Biochemist: The target is the CheW protein from Caldicellulosiruptor: MKQYVIFNVGEFSFGVDILEIVEIIKPSKIVKVPAMPQYVEGIIDVRGTSVPVYNLAKRLEIESKSETQKIMIVELSKFPVGFLVDDVSEILKIENDKIEKANENIRGIKRKFIDSVARVGDDMIIILDLKNVLTVEEENEISDMLAENNQ

The starting minibinder is: SREELLEELWEILRENFSEEEAEEAYNEFYEYAGNEEPTLSFIVSRFRLSDDPEEALEELRRMVKRR

All structures and outcomes here are model predictions, untested by experiment.

First comes N35G, in a binder loop. Should this candidate bind worse than the starting design, our reference?

Structural biologist: The starting design has no reliable placement on the target, so N35's contacts are unknown. Yes, it is predicted to bind worse. The glycine version cannot be placed either, leaving the cause open.

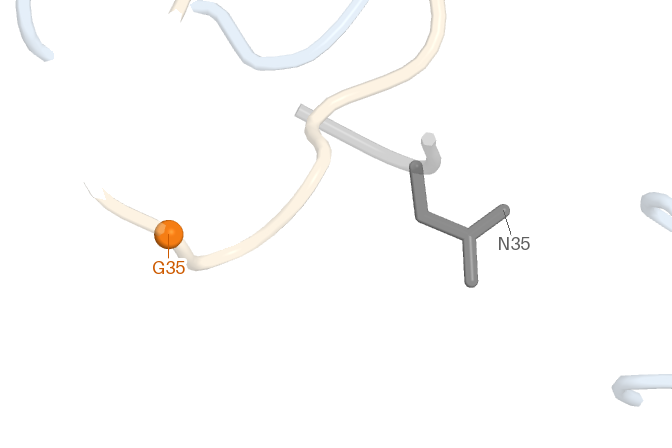
N35G, with the old binder laid onto the new pose and no target residue near enough to draw; close-ups show old side chains gray, new ones orange and target residues blue. Each close-up shows one of several predicted models, with close polar atoms joined by dashes; the text counts only contacts that most of the models share.

Biochemist: Does F42L, in binder helix 3, outperform the reference?

Structural biologist: F42 has no assignable partners at this stage. No, it is predicted to underperform. Leucine gives up the aromatic ring, but with docking still uncertain, I cannot name a lost contact.

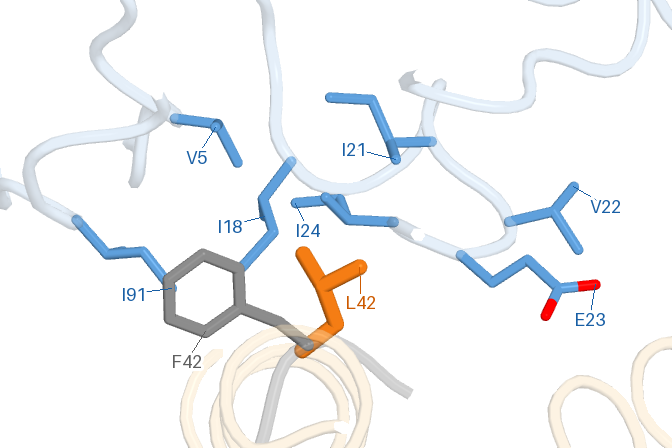
F42L with target V5, I18, I21, V22, E23, I24 and I91.

Biochemist: Does R46E, in the same helix, bind less well?

Structural biologist: R46's partners are also unknown. Yes, less well in the model. The charge reverses, but there is no dependable complex to show whether that is the cause.

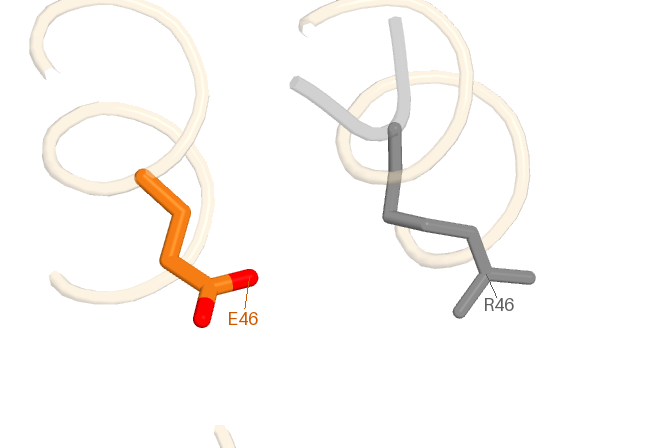
R46E, with the old binder laid onto the new pose and no target residue near enough to draw.

Biochemist: And R46W, replacing that same arginine: good idea or bad idea?

Structural biologist: Neither, really. Predicted binding holds steady, and docking stays uncertain. A bulky neutral ring seems tolerated, but the reference keeps arginine.

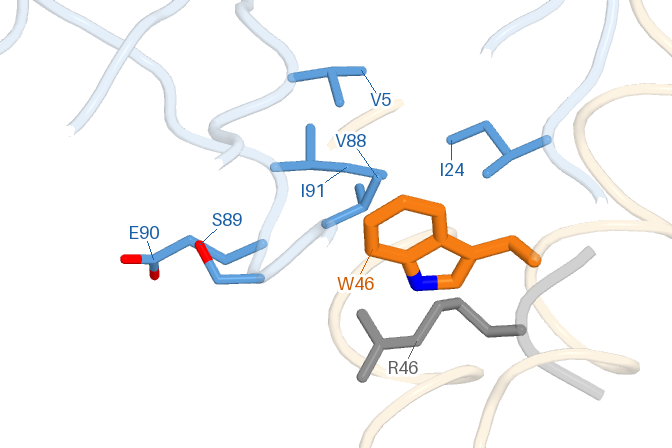
R46W with target V5, I24 and V88 through I91.

Biochemist: Does P38Y, also in helix 3, undermine the reference?

Structural biologist: I cannot assign contacts to P38 here. Yes, it undermines predicted binding, and placement remains unresolved. Proline restrains the backbone, so losing it may alter the local shape.

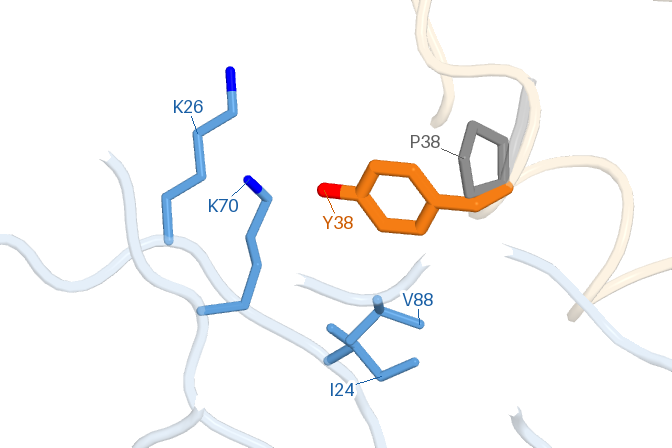
P38Y, with the old binder laid onto the new pose, beside target I24, K26, K70 and V88.

Biochemist: Should R46L+M63I, in helices 3 and 4, bind worse than the reference?

Structural biologist: Neither original residue has known contacts. Yes, the pair is predicted to be worse, again without a trustworthy complex. I cannot separate the two effects, and the starting design stays.

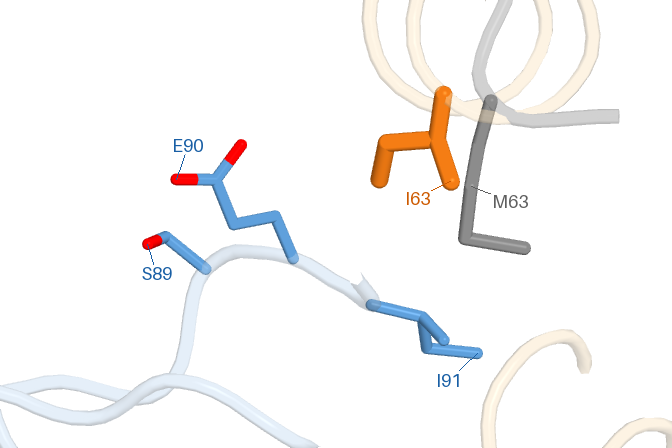
M63I with target S89, E90 and I91.

Biochemist: Does L49V, in helix 3, outperform the reference?

Structural biologist: L49's contacts are likewise undefined. Yes, it is predicted to outperform, and it becomes the reference. The binder now takes a definite position, with V49 nestled against target I24, I25, K26 and K70. The shorter valine probably fits better among the isoleucines and the hydrocarbon stems of the lysines.

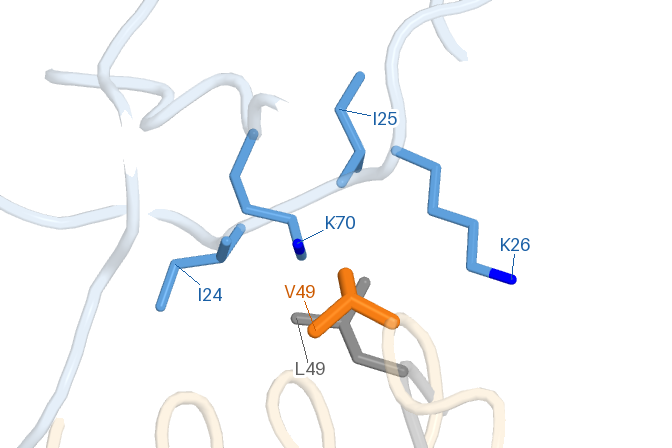
L49V with target I24, I25, K26 and K70.

Biochemist: Binder R48, in helix 3, forms a salt bridge with target E23 but lies near the positive target R47. Does R48L bind less well?

Structural biologist: Yes, far less well by prediction, and the defined docking disappears. Leucine removes both attraction and repulsion, suggesting that the salt bridge outweighs the nearby like charge.

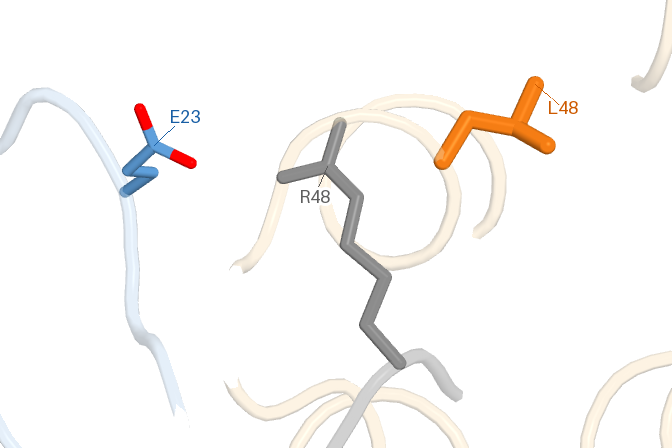
R48L laid onto the earlier design's pose, with target E23.

Biochemist: V49E replaces the valine resting against target I24, I25, K26 and K70. Good idea or bad idea?

Structural biologist: Bad idea; predicted binding drops and placement becomes uncertain. The lysines might seem to invite glutamate, but this spot probably rewards nonpolar packing more than charge pairing.

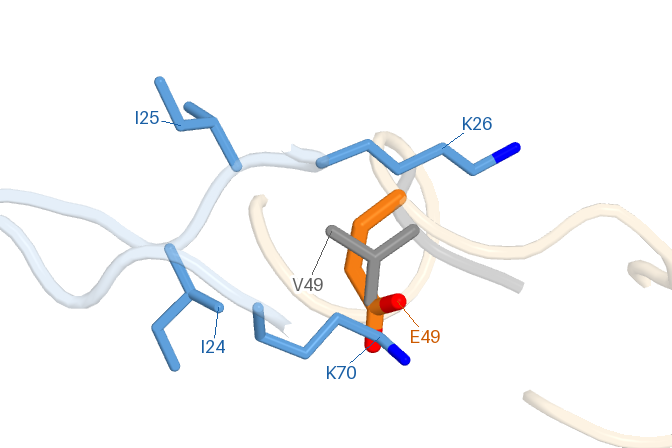
V49E with target I24, I25, K26 and K70.

Biochemist: Binder L6, in helix 1, has no persistent target contact, while T39, in helix 3, grazes target Q3, I18 and I91. Does L6F+T39I undermine the reference?

Structural biologist: No, it builds on it in the predictions, and both substitutions carry forward. F6 still lacks a steady target partner, I39 sits against target I91, and binder P38 gains contact with target L19. Replacing threonine's hydroxyl with hydrocarbon plausibly suits this nonpolar patch, though neither substitution can be credited alone.

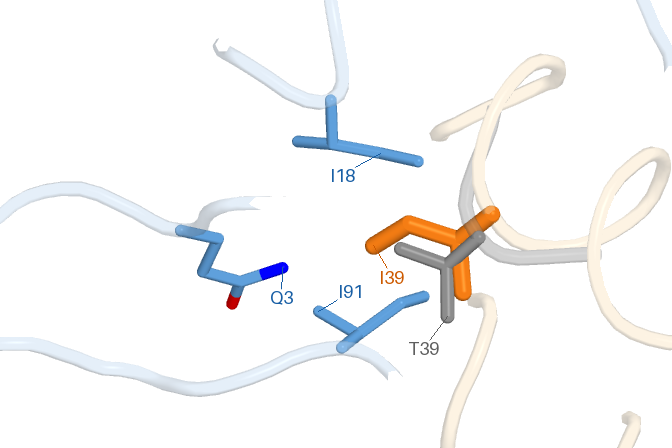
T39I with target Q3, I18 and I91.

Biochemist: Binder Y32, in helix 2, only brushes target I91. Should Y32V bind worse than the new reference?

Structural biologist: Yes, far worse in the model, with no reliable docking left. So light a contact hardly explains that. Perhaps tyrosine supports the binder's fold, or valine suits the helix poorly.

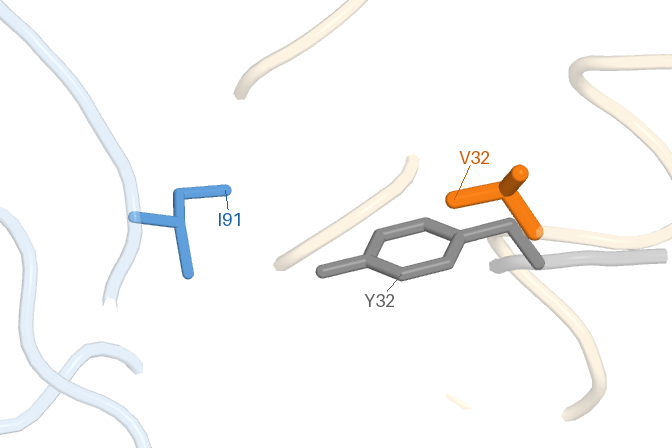
Y32V with target I91.

Biochemist: Back to the valine against target I24, I25, K26 and K70. Does V49R outperform the reference?

Structural biologist: No, it is predicted to underperform by a wide margin, and the binder loses its defined position. Arginine is long and brings positive charge toward two lysines. Together with leucine and glutamate, it points to a site preferring something compact and uncharged.

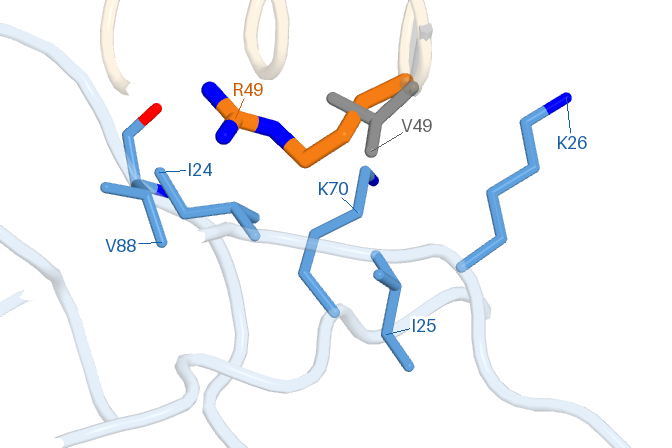
V49R laid onto the earlier design's pose, with target I24, I25, K26, K70 and V88.

Biochemist: Binder P38 now leans on target I18 and L19. Does P38I bind less well?

Structural biologist: Yes, computed binding falls sharply, and no dependable complex remains. Since tyrosine also fares worse here, hydrophobicity seems insufficient. Proline's compact ring or backbone restraint probably matters.

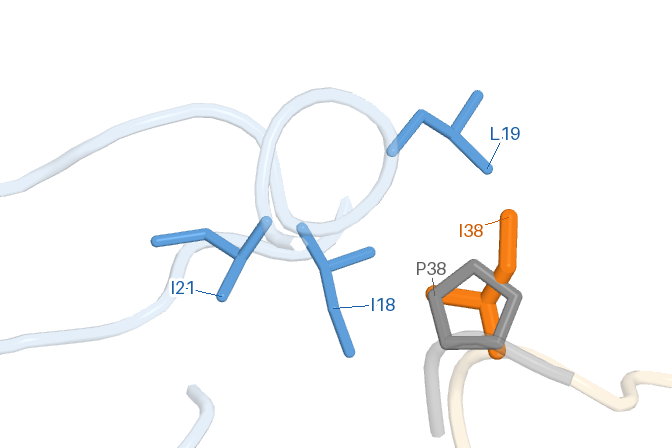
P38I with target I18, L19 and I21.

Biochemist: G34K changes a binder loop residue with no lasting target contact. Good idea or bad idea?

Structural biologist: Bad idea; expected binding drops. Lysine finds no steady partner, and binder P38 loses its contact with target L19. Glycine may permit a loop shape that positions helix 3.

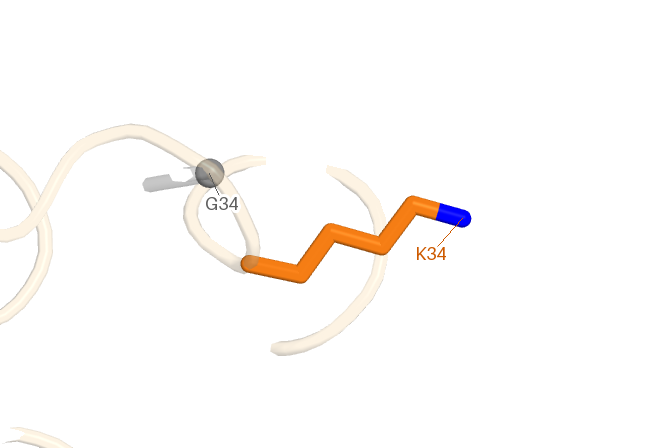
G34K, with no target residue near enough to draw.

Biochemist: In the current reference, binder F42 lies against target V5, I24, E90 and I91. Does F42L undermine that?

Structural biologist: Yes, it severely undermines predicted binding, and docking becomes unresolved. Leucine loses in both backgrounds, probably because it cannot cover this patch of target strands as the broad ring does.

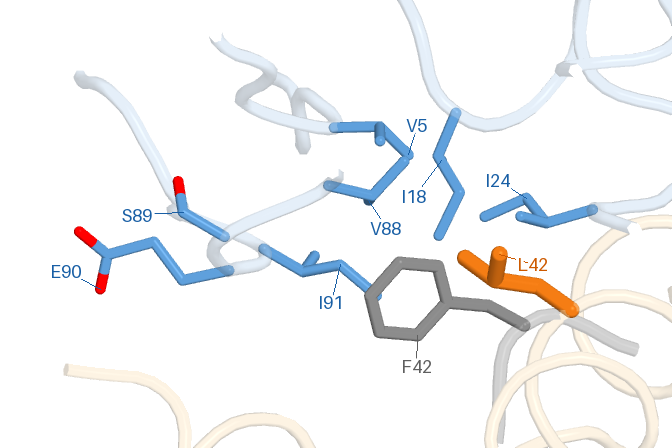
F42L with target V5, I18, I24 and V88 through I91.

Biochemist: Binder R61, in helix 4, has no consistent target contact. Should R61I bind worse than the reference?

Structural biologist: No, it is expected to bind better, and it becomes the reference. I61 has no consistent partner either, so contacts do not explain the gain. An effect within the binder is possible.

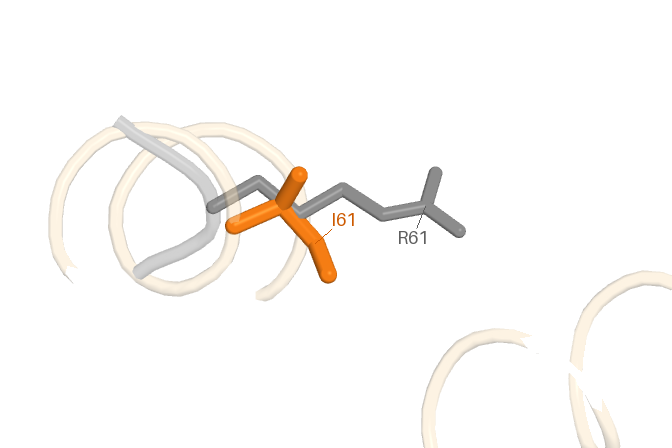
R61I, with no target residue near enough to draw.

Biochemist: Binder S50, in a loop, also lacks a steady target partner. Does S50A outperform the reference?

Structural biologist: No, they are predicted to perform alike. Alanine adds no stable contact, and the hydroxyl seems dispensable. Serine stays.

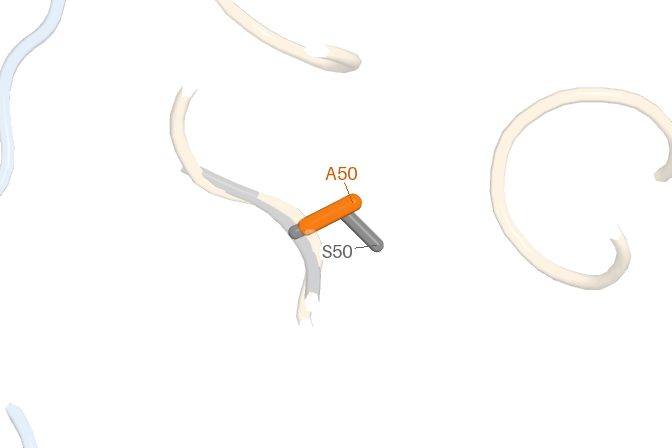
S50A, with no target residue near enough to draw.

Biochemist: Binder R46 now hydrogen-bonds to the backbone of target S89. Does R46Q bind less well?

Structural biologist: No, it binds better in the model and is kept. Q46 bonds to the backbone of target V88 instead, and its shorter, neutral amide may meet that strand more comfortably. Glutamate and leucine lack a side-chain hydrogen-bond donor, whereas tryptophan has one. That fits the earlier outcomes, although those candidates have uncertain docking and leucine comes paired with M63I.

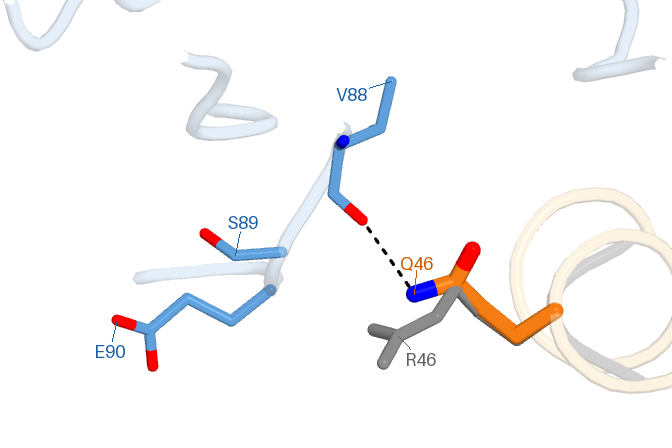
R46Q with target V88, S89 and E90.

Biochemist: Which design comes out best overall?

Structural biologist: The one carrying L6F+T39I+R46Q+L49V+R61I. It is predicted to bind far better than the start, with a confidently modelled interface: SREELFEELWEILRENFSEEEAEEAYNEFYEYAGNEEPILSFIVSQFRVSDDPEEALEELIRMVKRR

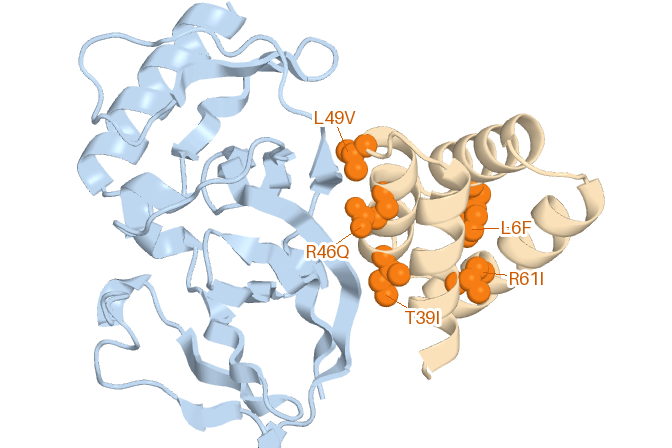
The whole final complex, with the target pale blue, the binder pale orange and side chains that differ from the start as orange spheres.

Biochemist: So what does this target want from a binder?

Structural biologist: The predictions favor closely fitted nonpolar side chains along binder helix 3: proline at 38 against target I18 and L19, an aromatic ring at 42 across target V5, I24, E90 and I91, and compact valine at 49 against target I24, I25, K26 and K70. Isoleucine at 39 adds packing against target I91, though its benefit is inseparable from L6F.

Polar contacts accompany that packing. Binder S41, S45 and Q46 hydrogen-bond to the target backbone at V22, I24 and V88, respectively. Binder R48, D51 and R66 form salt bridges with target E23, K26 and E90, while binder M63 rests against target E90 and I91. Of these, only positions 46 and 48 are probed individually.

The predictions argue against long or charged side chains at 49, shrinking the ring at 42 to leucine, losing the positive charge at 48, or replacing proline at 38. They also favor keeping binder Y32 and G34, which seem to matter despite having little or no direct contact with the target.